# Antibody Fv variants against a Pseudomonas DUF1652 domain-containing protein

Target, a DUF1652 domain-containing protein from Pseudomonas: MIAQAQLRRLIEQGFAPLACAFSTGADSTLTLRVYEPQSGRVDLVVTGINLRRLETEADVQAMIEELRYELQSNSINQLYLS

Starting Fv, numbered sequentially along each chain: VH: QVQLVQSGAEVKKPGSSVKVSCKASGYTFSDGSISWVRQAPGQGLEYLGYIRIRIEARNYNDKFKGRVTITADKSTSTAYMELSSLRSEDTAVYYCARSDKYYPGYALDVWGQGTMVTVSS VL: DVVMTQSPLSLPVTLGQPASISCRSSQSIDPSNGISSLYWFQQRPGQSPRRLIYKVSNRDSGVPDRFSGSGSGTDFTLKISRVEAEDVGVYYCMQRYLGTLTFGQGTKLEIK

Computed backbone of the complex, before any changes:
């Protein structure tokens, strides 16, 4: 549905100024690491992202919003998100 | 209020599979995750995996990867954990616990009652 | 792989006295500029675990103020300022860092 290059670009834009790293898991799943680029400290890791569930740009944006809330919930460091 | 209700006790033979259910109520099921944790008799807590409900992303403890499958049915607000190729050392109480991104701490704030799974030859 | 190590594993305490439980992680679980995703659970005999403390030091609703958590980096502590009979049970620390969860081995608190 969404090409992987477009998917990665949307995710990178959605988490800026934090950086994103991607790796492919078994079963055509994606692992996302969201990290602070200057220090290299990883702030969020999401494994087992099901690419089949990401059919539209709206699906990807909904996922990004969910993960941004999780990032805030797991950390009091709001500087990376605002 | 927020509740997780698990399916009843199971007695299984080695080599078979078990599927435990965890029905959630009192909150928006899709806003959170369900984690699965087990406890063998007289032992500590051991993490199996979790599922992030809305995006259906899954994390598994590497010890159990390949034997554990975690799924959810949003229409019934129910999560499932299936453990295959059962061994006697899989005898344990299996718990589900939720994380809701809108609740403080976002990890394991509500637990199910537990499901005893006994594996005996 | 983050390993959580608790000490002591068995903690006999006299009623009314303080108790302290240590939890050490095999690597730092601090996010940059934030509070560690470190949690404490109580399991009373025959019951499901109950969360006591989230994110190092925050007490959950209904948890008595005699319970407190502290620590950072790799070293974390749960303290009970004055142990009561209902505090008997097993206490677990847990971390939620880098997308996985791991528990300490548990500390069995008993009244001596």
């Amino acid at each position: 549905m969404i090409a992987q290059a477009q998917l990665r670009r949307l995710i990178e834009q959605g988490f800026a100024p934090l950086a994103c790293a991607f790796s492919t898991g078994a079963d055509s799943t994606l692992t996302l690491r969201v990290y602070e680029p200057q220090s290299g400290r990883v702030d969020l890791v999401v494994t087992g992202i099901n690419l089949r569930r990401l059919e539209t740009e709206a699906d990807v944006q909904a996922m990004i919003e969910e993960l941004r809330y999780e990032l805030q919930s797991n950390s009091i460091n709001q500087l990376y998100l605002s | 209020q927020v509740q997780l209700v698990q399916s009843g006790a199971e007695v299984k033979k080695p080599g078979s599979s078990v599927k435990v259910s965890c029905k959630a109520s009192g909150y928006t099921f899709s806003d959170g995750s369900i984690s699965w944790v087990r406890q063998a008799p007289g032992q500590g807590l051991e993490y199996l995996g979790y599922i992030r409900i809305r995006i259906e992303a899954r994390n598994y403890n590497d010890k159990f990867k390949g034997r554990v499958t975690i799924t959810a049915d949003k229409s019934t607000s129910t999560a499932y954990m299936e453990l295959s190729s059962l061994r006697s050392e899989d005898t344990a109480v299996y718990y589900c616990a939720r994380s809701d991104k809108y609740y403080p701490g976002y990890a394991l704030d509500v637990w199910g009652q537990g499901t005893m799974v006994t594996v005996s030859s | 792989d983050v390993v959580m190590t608790q000490s002591p594993l068995s903690l006999p305490v006299t009623l009314g006295q303080p108790a302290s439980i240590s939890c050490r992680s095999s690597q730092s679980i601090d996010p940059s500029n934030g509070i560690s995703s470190l949690y404490w659970f109580q399991q009373r005999p025959g019951q499901s675990p109950r969360r006591l403390i989230y994110k190092v030091s925050n007490r959950d609703s209904g948890v008595p103020d005699r319970f407190s958590g502290s620590g950072s980096g790799t070293d974390f502590t749960l303290k009970i300022s004055r142990v009561e009979a209902e505090d008997v049970g097993v206490y677990y620390c847990m971390q939620r860092y880098l997308g996985t969860l791991t528990f300490g081995q548990g500390t069995k608190l008993e009244i001596k």

All structures and binding changes here were computed by structure prediction, not measured.

## 1. Heavy Y106R/light G34F

Predicted binding to the target under heavy Y106R/light G34F was impaired, so the starting design remained the parent. Heavy Y106 in CDR-H3 had rested against target E70, while light G34 in CDR-L1 had no stable contact. The variant could not be placed reliably, leaving the loss unexplained.

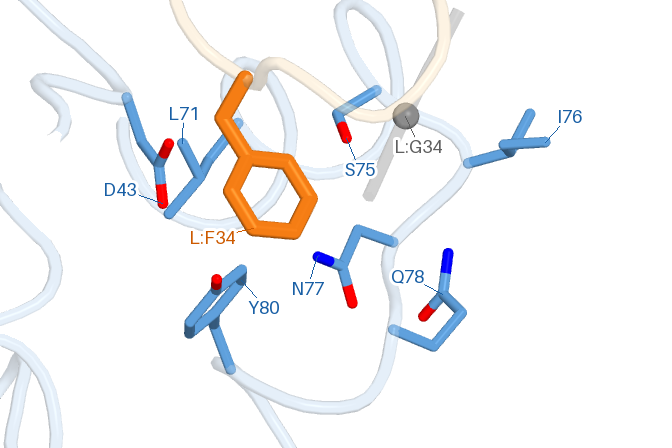
Light G34F overlaid on the parent's pose, with the old residue gray, the new one orange and target residues, including D43, S75 and I76, blue. Throughout, dashed lines are the polar contacts of just the one model drawn; the description keeps to bonds found in a majority of the models.

## 2. Heavy I55F

The heavy I55F variant was predicted to bind more strongly and became the parent. In CDR-H2, isoleucine had touched only target M63, whereas phenylalanine also reached I49 and L67. The ring probably filled this hydrophobic patch better. Elsewhere, the light chain gained contacts and heavy K101 lost its salt bridge to target E66.

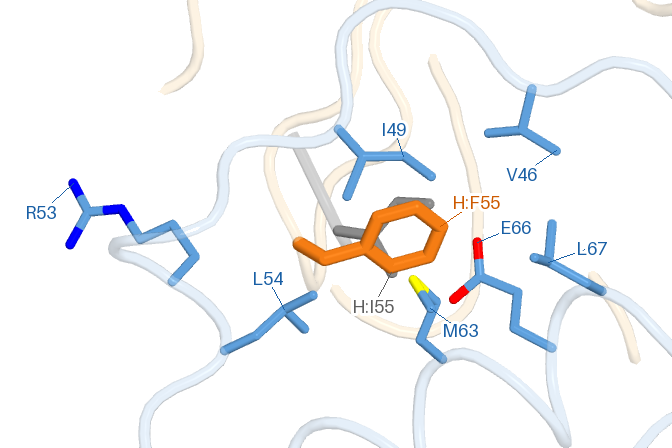
Heavy I55F with target I49, M63 and L67.

## 3. Heavy P104G/light I35G

Against the target, the heavy P104G/light I35G variant performed better than the parent in prediction, and both mutations were carried forward. Heavy position 104 in CDR-H3 made no stable contact before or after. Light I35 had leaned on target I76, while the glycine only grazed target N74. The contacts did not explain the gain, though either glycine may have relaxed its loop.

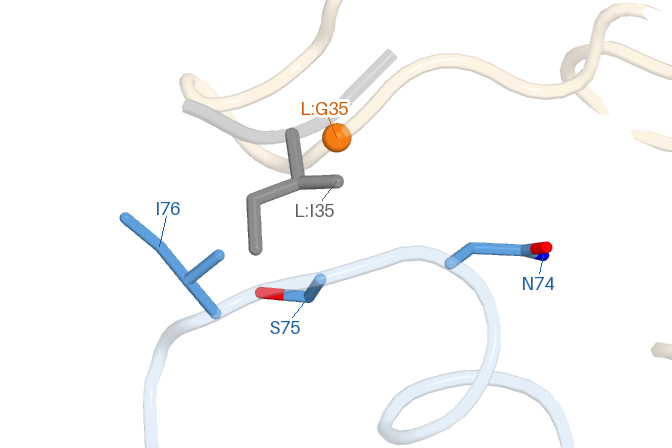
Light I35G with target N74, S75 and I76.

## 4. Heavy R54H

Modelled binding strength for heavy R54H seemed lower than for the parent, which was kept. The CDR-H2 arginine had formed a salt bridge with target E66, but histidine only brushed target A62 and E66. Shorter and mostly neutral, it probably could not replace that charge pair, despite new light-chain contacts elsewhere.

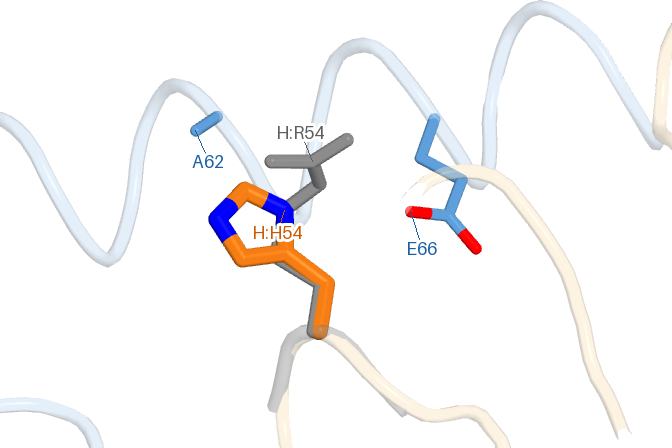
Heavy R54H with target A62 and E66.

## 5. Heavy F55K

Under heavy F55K, predicted affinity moved sharply downward, and the mutation was dropped. Phenylalanine had nestled among target I49, M63, E66 and L67. The Fv now adopted a different pose, with lysine against target E65 and near the like-charged target R68. The hydrophobic patch probably could not accommodate a charge.

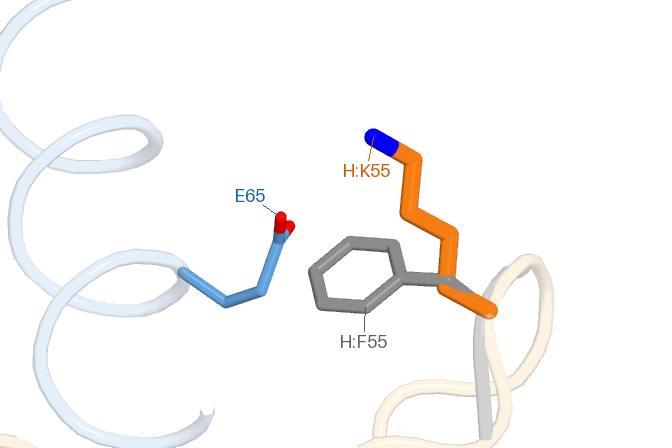
Heavy F55K with target E65, the parent overlaid on the new pose.

## 6. Heavy R52K/light R96A

Computed binding under heavy R52K/light R96A was impaired, and the parent stood. The CDR-H2 lysine kept arginine's contact with target V46 and its salt bridge to target E70. Alanine in CDR-L3 removed the light chain's bridge to the same glutamate. That loss was a plausible cause, although neither mutation was tested alone.

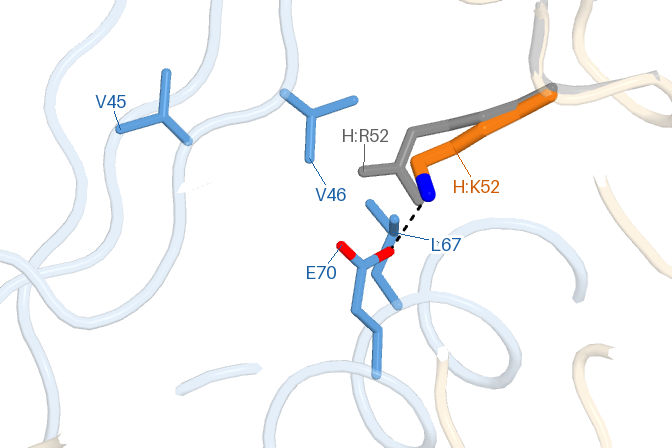
Heavy R52K with target V46, L67 and E70.

## 7. Light L98I

The light L98I variant was expected to bind less strongly and was set aside. The CDR-L3 leucine had lain along target V42, D43, L44 and V45, where a loop enters a strand. Isoleucine kept only target V42 and V45, and heavy Y106 lost contact with target E70. Since both side chains are hydrophobic, branching nearer the backbone probably spoiled the fit.

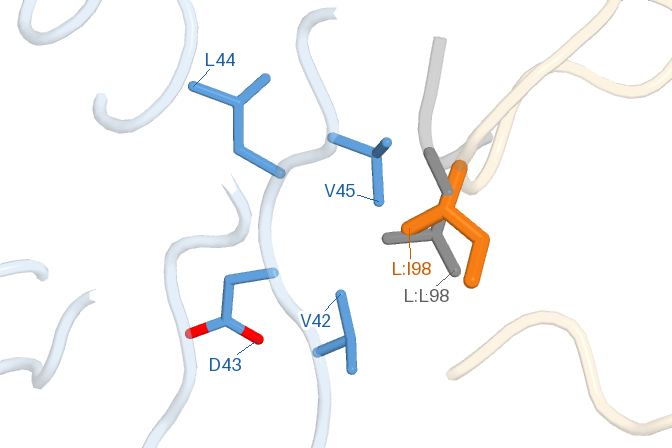
Light L98I with target V42, D43, L44 and V45.

## 8. Heavy R52F

Against the target, heavy R52F performed worse than the parent in prediction and was not kept. The ring lay against target E66 and E70 but could not reproduce arginine's salt bridge. The pose shifted, drawing heavy F55 away from target I49 and L67, which suggested that the arginine helped position CDR-H2.

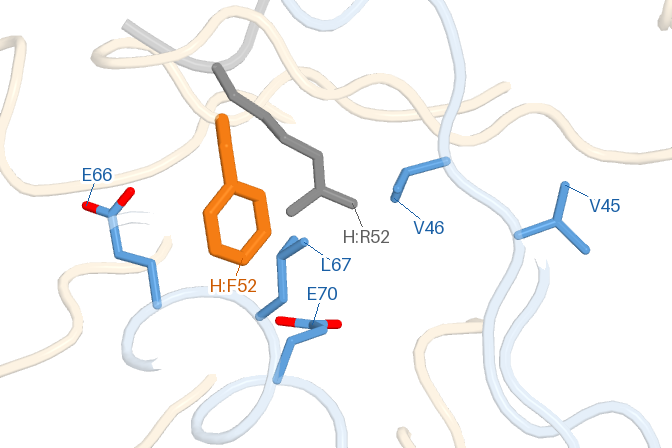
Heavy R52F with target V46, E66 and E70.

## 9. Heavy N59F/light K55E

Predicted binding strength for heavy N59F/light K55E seemed far lower than for the parent, which stayed. Heavy N59 in CDR-H2 had hydrogen-bonded to target T47, and light K55 in CDR-L2 to the backbone of target S73. In a shifted pose, both replacements merely skimmed those partners. Neither new side chain normally donates a hydrogen bond, so either could have contributed.

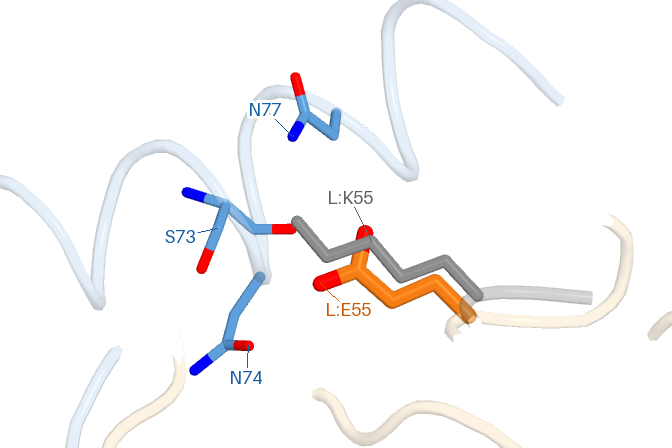
Light K55E with target S73, N74 and N77.

## 10. Heavy R54F/F55I

Under heavy R54F/F55I, computed affinity moved downward, and both mutations were dropped. Heavy F54 touched target A62 but lacked the salt bridge to target E66, while heavy I55 retained only target M63. Steps 2 and 4 suggested that both changes were costly, though their shares could not be separated.

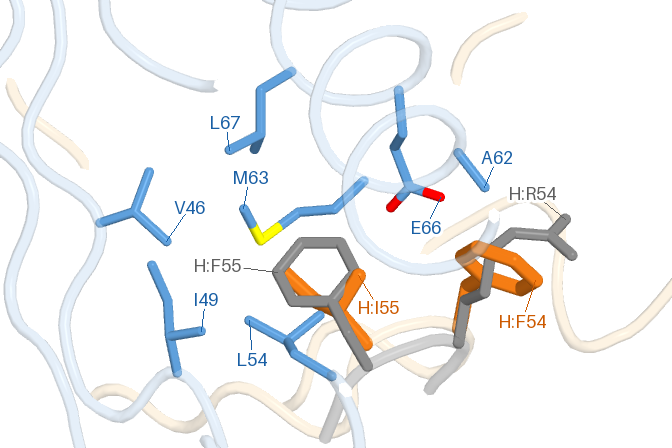
Heavy R54F/F55I with target I49, A62, M63, E66 and L67.

## 11. Light R96T/G99M

Modelled binding under light R96T/G99M was severely impaired, leaving the parent in place. In CDR-L3, threonine lost the salt bridge to target E70. Methionine, replacing a glycine that had grazed target V45, settled against that glutamate. Giving a carboxylate a nonpolar neighbor while removing a charged partner was probably unfavorable.

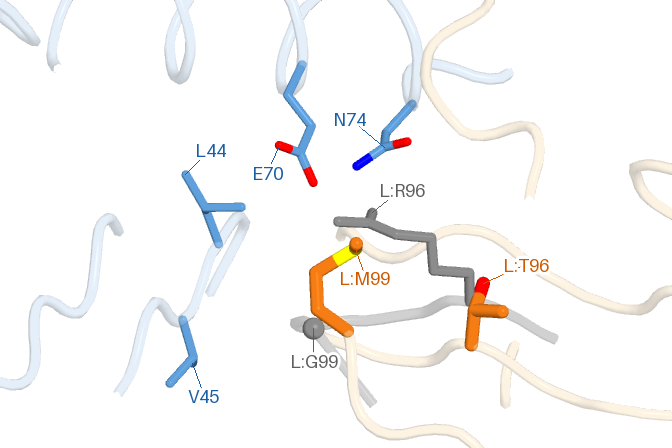
Light R96T/G99M with target V45, E70 and N74.

## 12. Heavy K101V/light L101M

The heavy K101V/light L101M variant was predicted to bind about as strongly as the parent, which was retained. In CDR-H3, valine kept lysine's contact with target Y69 and added target E66. Light position 101 in CDR-L3 had no stable contact either way. The lysine's salt bridge had already gone in step 2, perhaps making its charge dispensable.

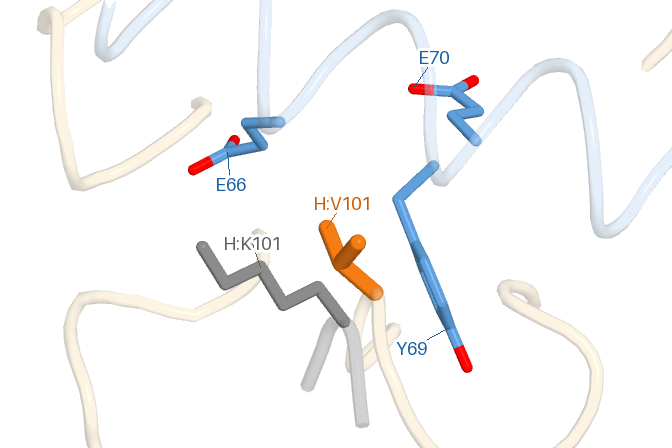
Heavy K101V with target E66, Y69 and E70.

## 13. Light G34L/G35Q

Against the target, light G34L/G35Q performed worse than the parent in the modelling and was discarded. Both CDR-L1 glycines had made only glancing contact around target N74. Leucine now met target D43 and N74, while glutamine met target L44 and V45 and hydrogen-bonded to the latter's backbone. The pose shifted, suggesting that the added bulk disturbed the overall fit.

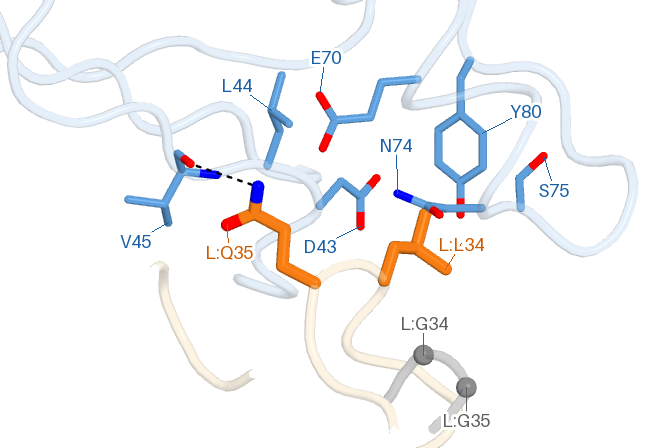
Light G34L/G35Q with target D43, L44, V45 and N74, the parent overlaid on the new pose.

## 14. Heavy R58T/K101V

Computed binding strength for heavy R58T/K101V seemed higher than for the parent, and both mutations were carried forward. In CDR-H2, threonine kept a backbone hydrogen bond to target T47 but lost the one to target G48. Valine again touched target E66 and Y69. The level result in step 12 hinted at a role for heavy R58T, but neither mutation was isolated, and the contacts offered no clear explanation.

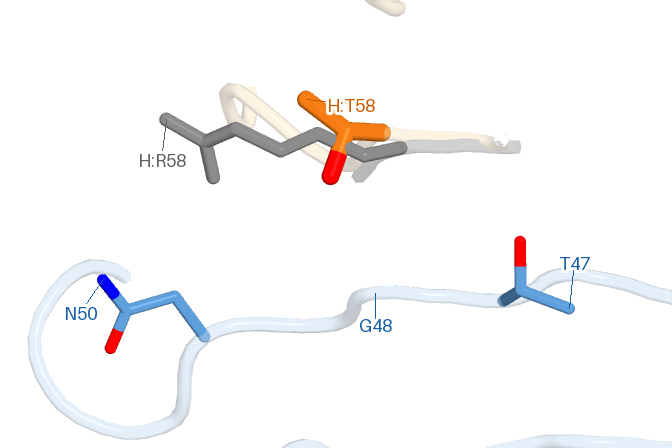
Heavy R58T with target T47, G48 and N50.

## 15. Heavy R52Y/light S32W

Under heavy R52Y/light S32W, predicted affinity fell steeply, and the parent stood. Heavy R52 had paired with target E70, while light S32 in CDR-L1 had touched target R41 and hydrogen-bonded to target D43. No reliable pose emerged, so lost charge and crowding by tryptophan remained only possible causes.

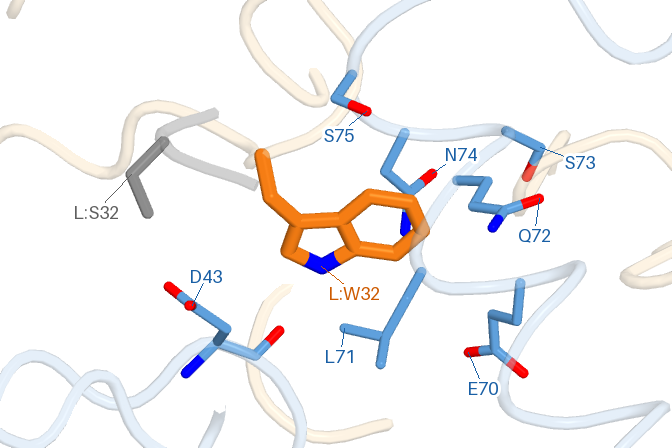
Light S32W overlaid on the parent's pose, with target D43, E70 and N74.

## 16. Heavy R52K/R54K

Predicted binding under heavy R52K/R54K was greatly impaired, and neither mutation was kept. The arginines had formed salt bridges with target E70 and E66, respectively. The variant could not be positioned with confidence even though both charges remained. Arginine's reach and broader hydrogen bonding may have mattered at one or both positions.

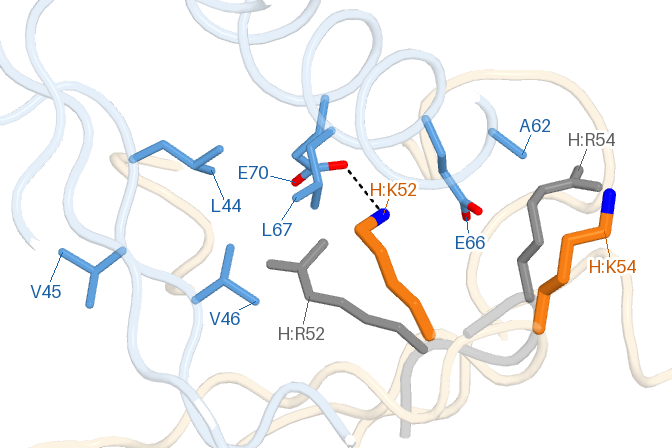
Heavy R52K/R54K with target V46, A62, E66 and E70.

## 17. Heavy F55W

The heavy F55W variant was expected to bind far less strongly and was dropped. Phenylalanine had contacted target M63 and L67. Tryptophan exchanged target L67 for A62 and hydrogen-bonded to target E66, while heavy R54 lost its contact with target A62. The larger ring probably did not fit where phenylalanine had sat.

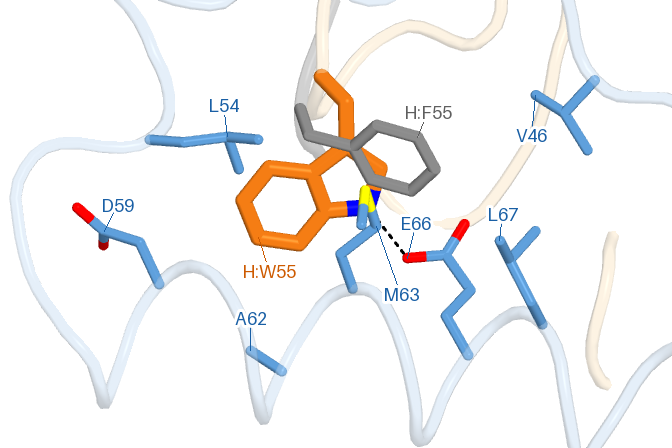
Heavy F55W with target A62, M63, E66 and L67.

## 18. Light G99D

Against the target, light G99D performed about on par with the parent in prediction and was not adopted. Where the CDR-L3 glycine had only brushed target V45, aspartate rested against it and hydrogen-bonded to target T47. The cost of desolvating a carboxylate, or the lost bond between light S32 and target D43, may have offset these gains.

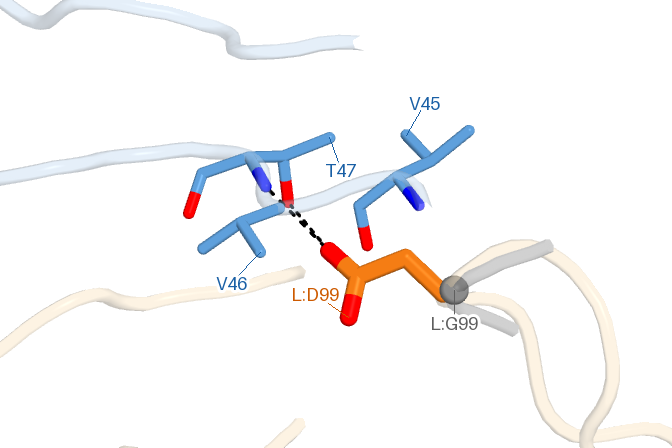
Light G99D with target V45, V46 and T47.

## The best design and what the predictions favored

The best design came from step 14: VH: QVQLVQSGAEVKKPGSSVKVSCKASGYTFSDGSISWVRQAPGQGLEYLGYIRIRFEATNYNDKFKGRVTITADKSTSTAYMELSSLRSEDTAVYYCARSDVYYGGYALDVWGQGTMVTVSS VL: DVVMTQSPLSLPVTLGQPASISCRSSQSIDPSNGGSSLYWFQQRPGQSPRRLIYKVSNRDSGVPDRFSGSGSGTDFTLKISRVEAEDVGVYYCMQRYLGTLTFGQGTKLEIK

It carried heavy I55F/R58T/K101V/P104G and light I35G. Its predicted binding was far better than that of the starting Fv, with moderate confidence in the modelled interface.

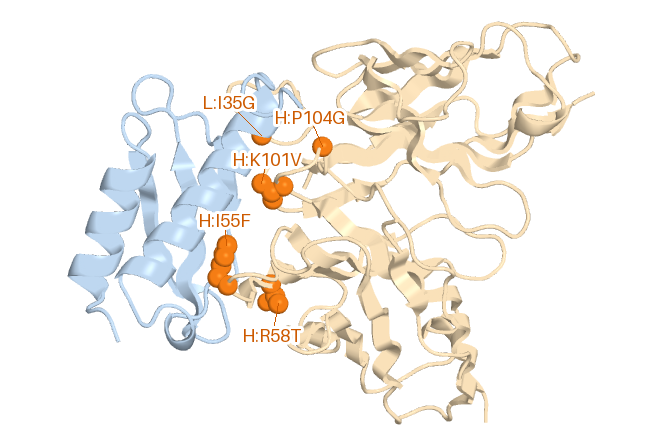
The final complex, with the target pale blue, the binder pale orange and side chains that differ from the start as orange spheres.

The predictions favored arginines facing the target's acidic helix: heavy R54 at target E66, and heavy R52 and light R96 at target E70. Every variant that replaced one fared worse, including those with lysine. Beside target M63 and L67, heavy position 55 favored phenylalanine over the smaller isoleucine, the larger tryptophan and the charged lysine.

Along the target's strand, light position 98 favored leucine over isoleucine. Paired mutations gave less direct support for hydrogen-bond donors at heavy N59 and light K55, and for small residues at light positions 32, 34 and 35. Heavy position 101 accepted valine against target Y69.

The changes to avoid, on these predictions, were replacing the three arginines, putting charge or excess bulk into the hydrophobic patch, and enlarging CDR-L1 side chains merely to add contacts.